# Side-chain replacements in a minibinder against ribosomal protein uL11

The target was large ribosomal subunit protein uL11 from Coprothermobacter proteolyticus.

Target sequence: MAKKIAAQFRLLLPAGKATPAPPVGPALGQRGVNIMEFIKRFNAATASMGDVLVPVDVTVFADKSFTFEVRTPPASFLLKKAAKVEKGSGEPNKVTVGKVTRAQVEEIAKQKMKDLNTEDLEAAVRIIEGTARSMGIQVVD

Starting binder: DALVEYIYKNEDAYLKMSAGVMKDMDKMLAVYEQLEALGDGKGLEKLLDEFDKAKAKFEKTNKREWKKFLKQFKKAQQ

Computed backbone of the complex, before any changes:
């Protein structure tokens, strides 16, 4: 028998590093969810993702059980991490602020394809390249 | 474990401490969702800068308030 959904919400959490601190504790505790169970499962599911904020969609059921889905960060965040850019320039349209390789673009595209449930790698690569240009990040070989 | 039990027993203080932090998180999430919607459009760098500012504010508030809460927790454990 399918469980009745009581709540659905999104959180931004550091991969592998969730703690009872806000936003986890207040968001889950107010809904009667086992805070430590969520933390253990989230940290395990995201342990390999590195130092990145990830969006997670949480579903809470009427019996206080929960599921969650970890989403892929926006392409702009992934490109910023790959280019090792801490800050953009004040004028990105005039200055290249960083560089990424084509291999890095393909890796990011593969991650976004999984989230978008698509099989068109070249379309995904073109989207990632477009985002890089908007940020002032150069794609190199 | 002990910290989570303390949170459950002291829910009012915990929620009061976290109210401002959750407001900062809501703003950060709102900008994040604008970034998702924009994709590679004009103004992407401005939104990224706005997100960085919102994230910094959230982290500052959260670090400050969480530190105070943990100090109270440690006193209660003595």
């Amino acid at each position: 028998m399918a469980k009745k959904i009581a709540a659905q919400f999104r959180l931004l959490l550091p991969a592998g590093k969730a703690t009872p601190a806000p936003p986890v504790g207040p968001a889950l505790g107010q809904r009667g969810v086992n805070i430590m169970e969520f933390i253990k499962r989230f940290n395990a599911a995201t342990a390999s993702m590195g130092d990145v904020l990830v969006p997670v969609d949480v579903t809470v059921f009427a019996d206080k059980s929960f599921t969650f889905e970890v989403r892929t960060p926006p392409a702009s965040f992934l490109l910023k991490k790959a280019a090792k850019v801490e800050k953009g320039s004040g004028e990105p349209n005039k200055v290249t602020v960083g560089k990424v390789t084509r291999a890095q673009v393909e890796e990011i595209a593969k991650q976004k394809m999984k989230d978008l449930n698509t099989e068109d790698l070249e379309a995904a690569v073109r989207i990632i390249e477009g985002t890089a240009r908007s940020m002032g990040i150069q794609v190199v070989d | 474990d002990a910290l989570v039990e303390y949170i459950y027993k002291n829910e009012d203080a915990y929620l009061k401490m976290s109210a401002g932090v959750m407001k900062d998180m809501d703003k950060m999430l709102a900008v994040y969702e604008q970034l998702e919607a924009l994709g590679d459009g004009k103004g992407l760098e401005k939104l990224l800068d706005e997100f960085d500012k919102a994230k910094a504010k959230f982290e500052k508030t959260n670090k400050r308030e969480w530190k105070k809460f943990l100090k109270q927790f440690k006193k209660a454990q003595q």

Nothing was measured at the bench; all structures and effects on binding are a model's predictions.

## Trial 1: L15F/K42N

The L15F/K42N variant was predicted to perform on par with the starting binder, which remained the working design. In the binder's first helix, phenylalanine covered target P26 and Q30 just as leucine had, so the ring apparently added little. Binder loop residue 42 had no lasting contact in either form.

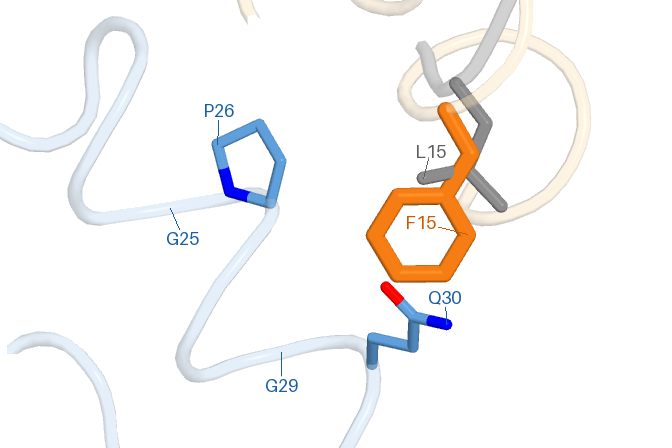
L15F beside target P26 and Q30, with the old side chain gray, the new one orange and target residues blue. The close-ups each come from a single predicted structure, whose polar contacts are dashed; a bond that most other predictions lack is treated as absent in the text.

## Trial 2: L44A/E45D

The binder with L44A/E45D matched the working design in predicted binding and was not kept. In the second helix, L44 had rested against target S76, which alanine only grazed, while residue 45 stayed marginal. Binder D40 and L48 lost contacts and E36 reached target P74, with no evident net effect.

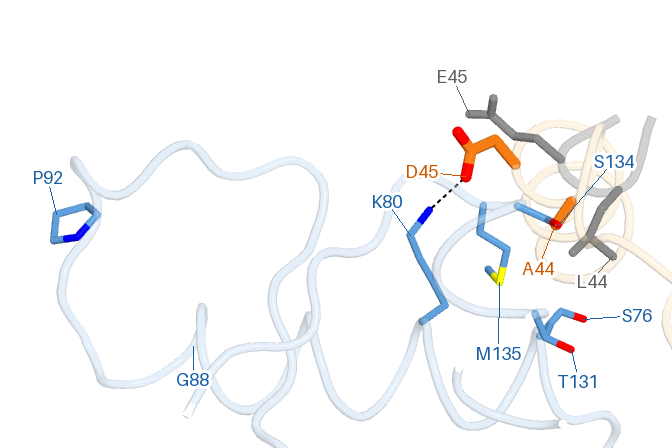
L44A/E45D with target S76, K80, G88 and M135.

## Trial 3: L29E/F51K

The L29E/F51K variant was expected to bind far less avidly than the working design. Binder L29 had lain against target R10 and L12, and binder F51 against target F77. The variant could not be placed reliably. Burying charges on this largely nonpolar surface was plausibly costly, though neither replacement was tested alone.

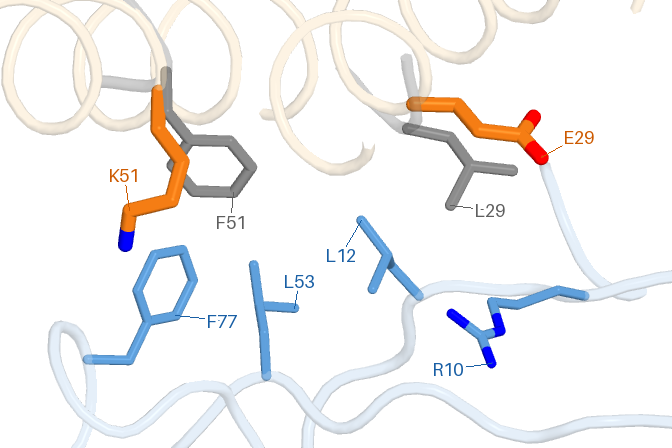
L29E/F51K overlaid on the earlier design's pose, near target R10, L12, L53 and F77.

## Trial 4: Y14S/L44H/D52E

In the model, Y14S/L44H/D52E performed far worse than the working design. Binder Y14 had hydrogen-bonded to the target's P20 backbone and covered its G25 and P26. Binder L44 had met target S76, and binder D52 had formed a salt bridge with target K80. Serine is probably too small to stand in for tyrosine, but with three replacements and no dependable pose, the cause stayed open.

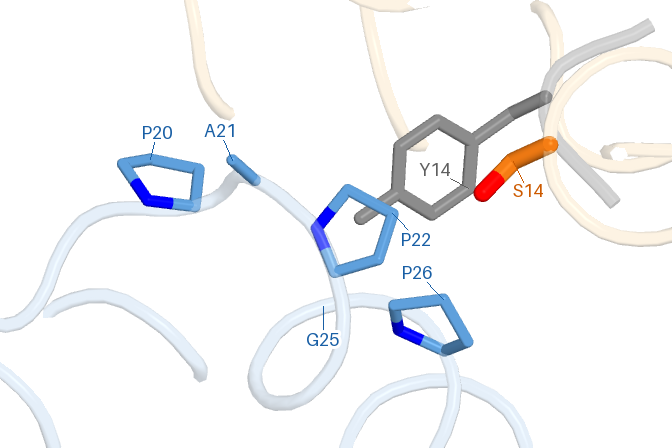
Y14S overlaid on the earlier design's pose, near target P20, G25 and P26.

## Trial 5: E11M

The binder with E11M was predicted to outbind the working design and took its place. Glutamate had made no stable contact from this first-helix position, whereas methionine settled against target G29, and binder Y14 also reached target P22. Glycine leaves a helix surface exposed, and a flexible nonpolar side chain probably covered it better than a charged one could.

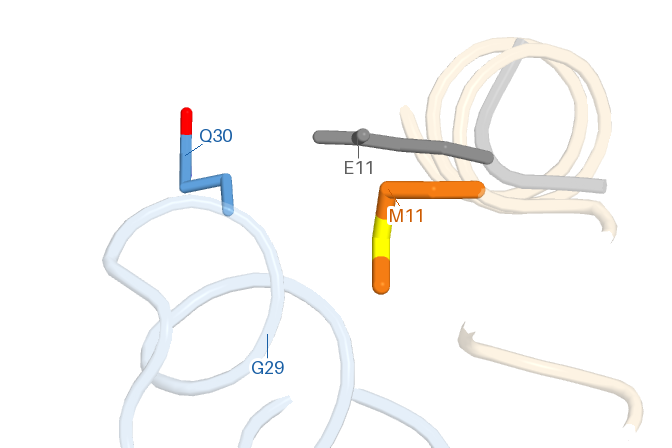
E11M beside target G29 and Q30.

## Trial 6: Y8F/F58Q

The Y8F/F58Q variant was expected to bind much less avidly than the working design. Binder Y8 had hydrogen-bonded to the backbone of target V33 and I35, and phenylalanine lacks the hydroxyl for that job. Binder F58 had only brushed target P22 and P23. The missing hydroxyl was a reasonable suspect, but no trustworthy pose emerged, and F58Q could also have disturbed the binder's fold.

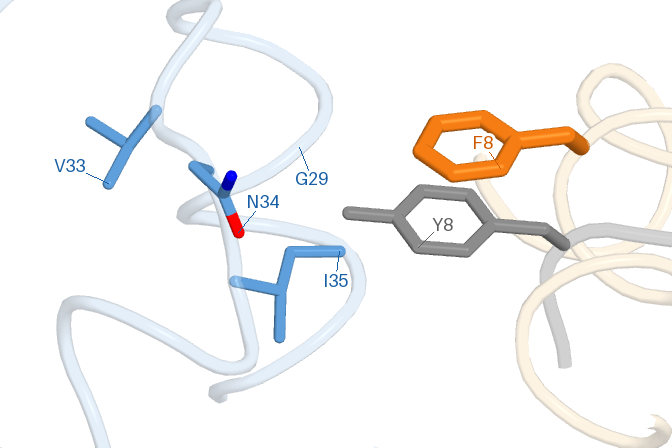
Y8F beside target V33, N34 and I35.

## Trial 7: Y14M/M25H

Against the target, Y14M/M25H was computed to perform better than the working design and was carried forward. Binder M14 still covered target G25 and P26 but gave up the target's P20 hydrogen bond and P22 contact. Further along the first helix, H25 stayed against target L11 and P23 and exchanged packing with target L12 for a hydrogen bond to its backbone. That bond may have outweighed the losses at position 14, although the replacements were not separated.

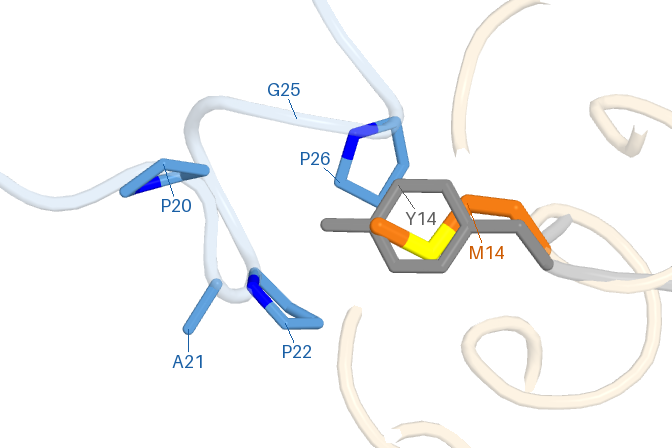
Y14M with target P20, P22, G25 and P26.

## Trial 8: L29M

The binder with L29M matched the working design in modelled binding, so leucine stayed. Leucine had been touching target R10, and methionine extended that to target L11 and L12. Elsewhere, binder Y32 reached target P73 and binder D40 lost a backbone hydrogen bond to target S134. The wider reach brought no clear advantage.

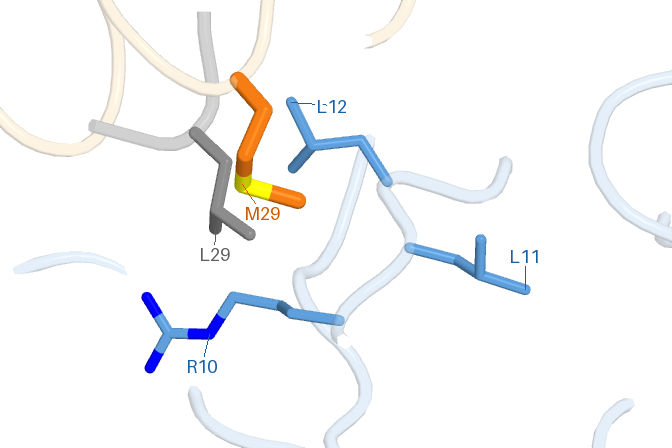
L29M beside target R10, L11 and L12.

## Trial 9: Y8W/L35E/F51R

The Y8W/L35E/F51R variant was predicted to bind less avidly than the working design. Tryptophan lay against target N34 and I35 without tyrosine's backbone hydrogen bonds. Binder E35 and R51 both hydrogen-bonded to target S76, but the former lost target F77 and the latter lost target L12 and L53. Binder E36 also switched its salt bridge from target R10 to K112. The new polar contacts seemingly could not repay the lost bonds and nonpolar cover.

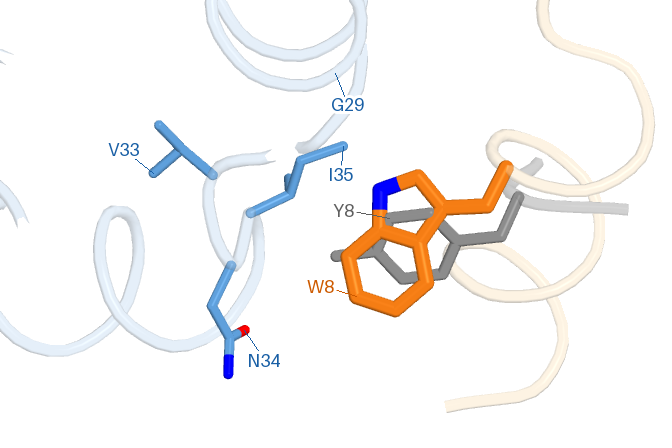
Y8W with target V33, N34 and I35.

## Trial 10: A13M/H25Y

In the predictions, A13M/H25Y performed on par with the working design and was not adopted. Binder residue 13 had no persistent contact before or after. Tyrosine at 25 retained the hydrogen bond to the target's L12 backbone and the contact with its P23, while losing its L11. Either polar ring therefore seemed able to serve here.

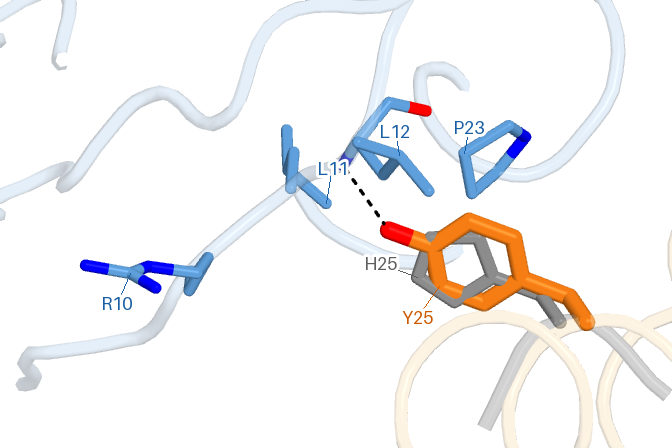
H25Y beside target L11, L12 and P23.

## Trial 11: I7N/L15K/L35Y

The binder with I7N/L15K/L35Y was predicted to underperform the working design. Binder residue 7 was peripheral in both forms. Lysine at 15 kept target Q30 but lost P26, and tyrosine at 35 did not maintain leucine's contact with target F77. Binder V4 and D40 shed contacts too. Poorer nonpolar fit was a plausible cause, though no one replacement could be blamed.

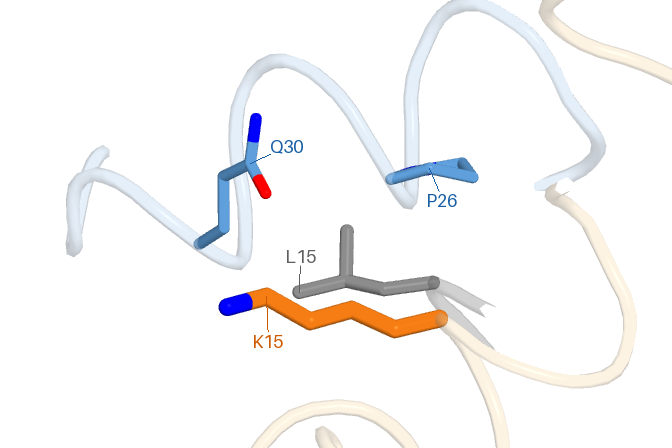
L15K beside target P26 and Q30.

## Trial 12: D40S/L48H

The D40S/L48H variant was expected to bind more avidly than the working design and succeeded it. In the second helix, L48 had contacted only target F77; histidine kept that and both touched and hydrogen-bonded to target S76 and K80. A polar ring appeared well suited to this mixed surface.

The loop replacement may have helped too. Binder S40 stayed against target T131, while the backbone hydrogen bond to target S134 passed to binder G41. Target K80 also changed salt-bridge partners, from binder D52 to E45.

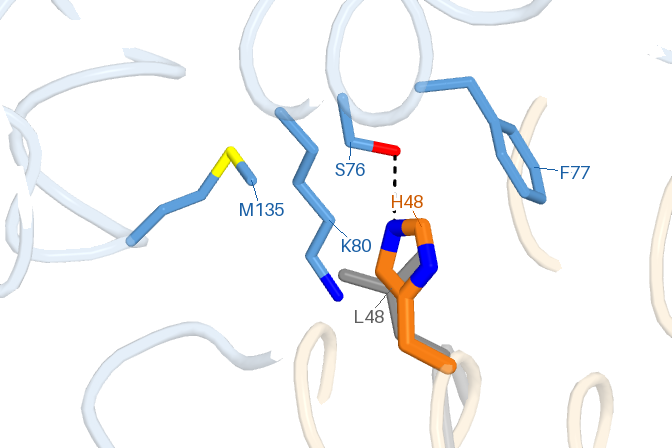
L48H with target S76, F77 and K80.

## Trial 13: F51L

Against the target, F51L was computed to perform worse than the working design. From the second helix, phenylalanine had spanned target L12, L53 and F77, while leucine reached only F77. This lone replacement kept the position nonpolar, which suggested that the ring's size and shape mattered.

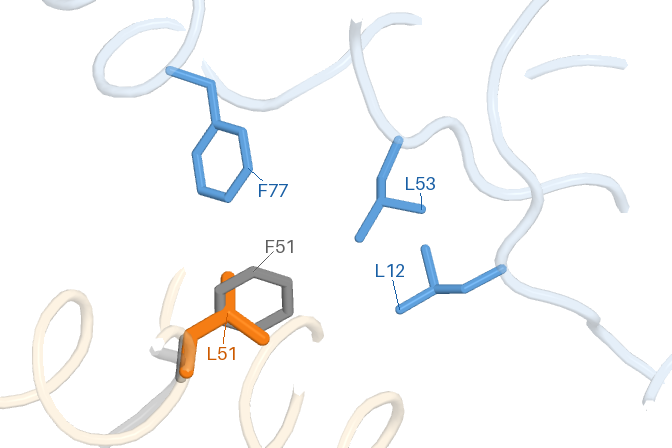
F51L with target L12, L53 and F77.

## Trial 14: D1S/M14Y/S18M

The binder with D1S/M14Y/S18M was predicted to outbind the working design, and all three replacements were kept. Tyrosine at 14 restored the hydrogen bond to the target's P20 backbone, now with binder H25 also present. Methionine at 18 met target P22 and P26 as serine had, presumably offering those rings more nonpolar surface. Binder M22 gained target A27, while the binder's first residue still only skimmed target M36. The credit could not be divided.

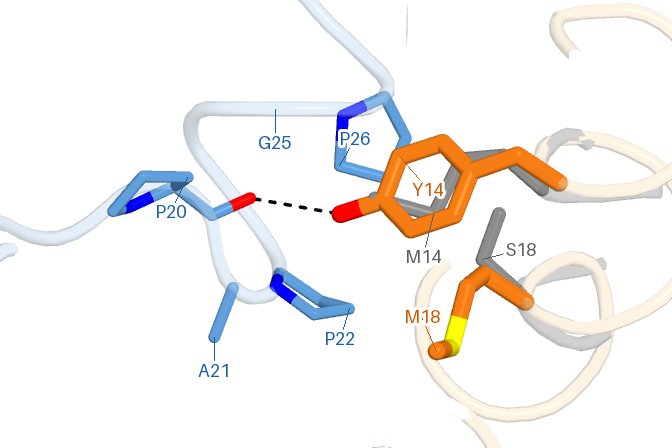
M14Y/S18M with target P20, P22, G25 and P26.

## Trial 15: E45M/D49E

The E45M/D49E variant was expected to bind about as well as the working design and was set aside. Binder E45 had paired with target K80, touched target K87 and G88, and hydrogen-bonded to the G88 backbone. Methionine lay against target M135 instead, and binder residue 49 lost a faint contact with target K87. Binder D52 resumed its salt bridge with target K80, perhaps offsetting the losses.

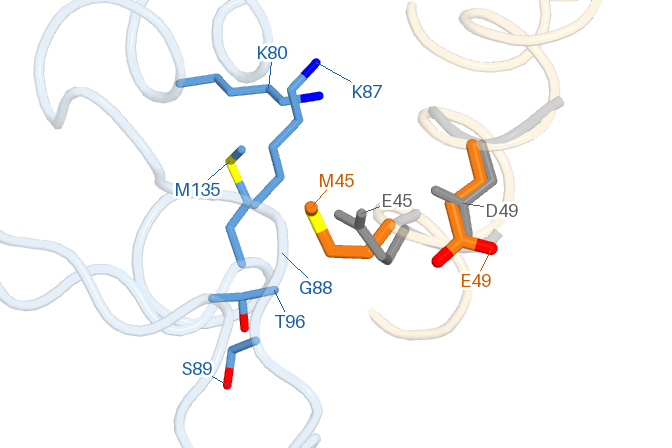
E45M/D49E with target K80, K87, G88 and M135.

## Trial 16: Y32H

In the model, Y32H performed on par with the working design, and tyrosine stayed. Late in the first helix, both rings contacted target L12, P55, P74 and F77, so the smaller one apparently sufficed. Binder E36 again traded target R10 for K112, this time with no net predicted penalty.

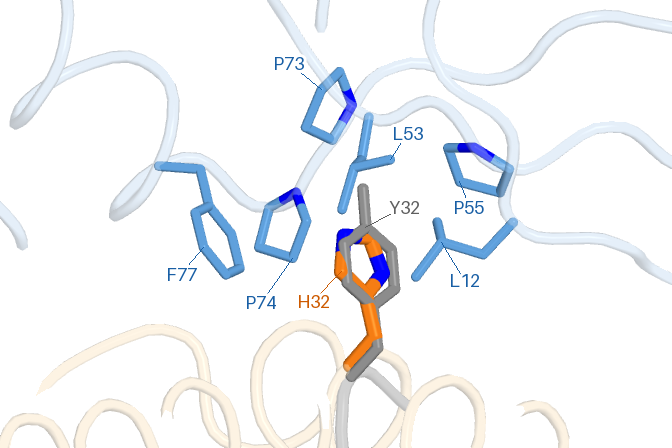
Y32H among target L12, P55, P74 and F77.

## Trial 17: N62H

The binder with N62H matched the working design in computed binding and was not carried forward. From the second helix, histidine reproduced asparagine's contact with target P22 and the hydrogen bond to its backbone. Both side chains can donate such a bond, which probably explained the tie.

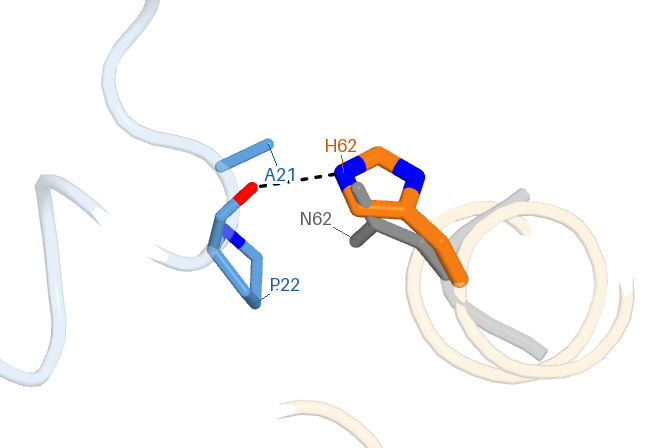
N62H beside target A21 and P22.

## Trial 18: S1Y/Y14H

The S1Y/Y14H variant was predicted to bind far less avidly than the working design. Histidine at 14 lost the hydrogen bond to target P20 and the cover over target G25, and scarcely reached target P26. Binder residue 1 lost only a glancing contact with target M36. Y14H was thus the likelier cause, though it was not isolated.

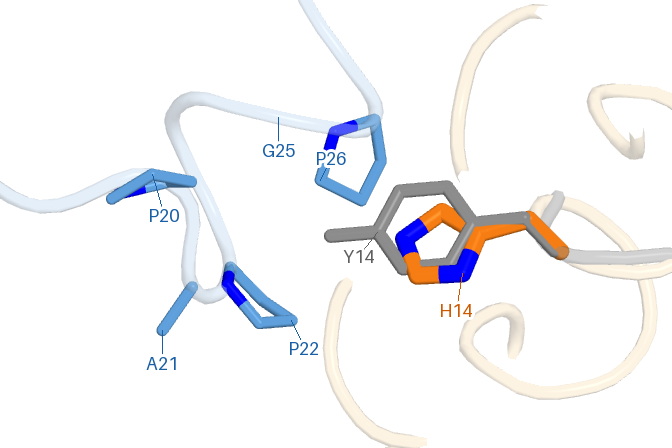
Y14H with target P20, G25 and P26.

## The final design and what the target wants

The best design overall came from trial 14 and ranked far above the start in predicted binding. It carried D1S/E11M/S18M/M25H/D40S/L48H, and its interface was modelled with confidence.

Final binder: SALVEYIYKNMDAYLKMMAGVMKDHDKMLAVYEQLEALGSGKGLEKLHDEFDKAKAKFEKTNKREWKKFLKQFKKAQQ

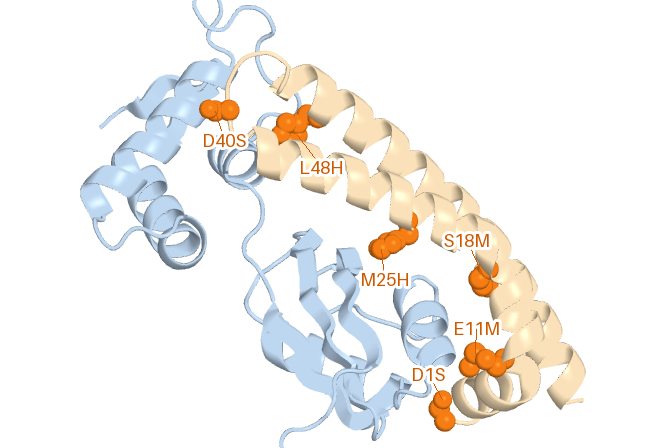
The final complex, with the target pale blue, the binder pale orange and side chains that differ from the start as orange spheres.

Along the target's proline-rich stretch and adjoining helix, the predictions favored substantial nonpolar side chains. Binder M11 over target G29 was the only gain isolated to one replacement. M18 belonged to an improved combination, and leucine or phenylalanine served at 15. Binder position 14 accommodated tyrosine or methionine, both covering target G25 and P26.

The favored designs also hydrogen-bonded to exposed target backbone: binder Y8 to target V33 and I35, binder Y14 to target P20, histidine or tyrosine at 25 to target L12, and asparagine or histidine at 62 to target P22.

Around target L12 and F77, the predictions favored binder F51 and L35, with leucine or methionine at 29 and tyrosine or histidine at 32. At the polar edge by target S76 and K80, they favored binder H48, introduced together with S40, and an acid at either 45 or 52 supplied the salt bridge.

The clearest replacement to avoid was F51L. With less certainty, because they came in combinations, the predictions also argued against charges at binder positions 15, 29, 35 and 51, serine or histidine at 14, and rings lacking tyrosine's hydroxyl at 8.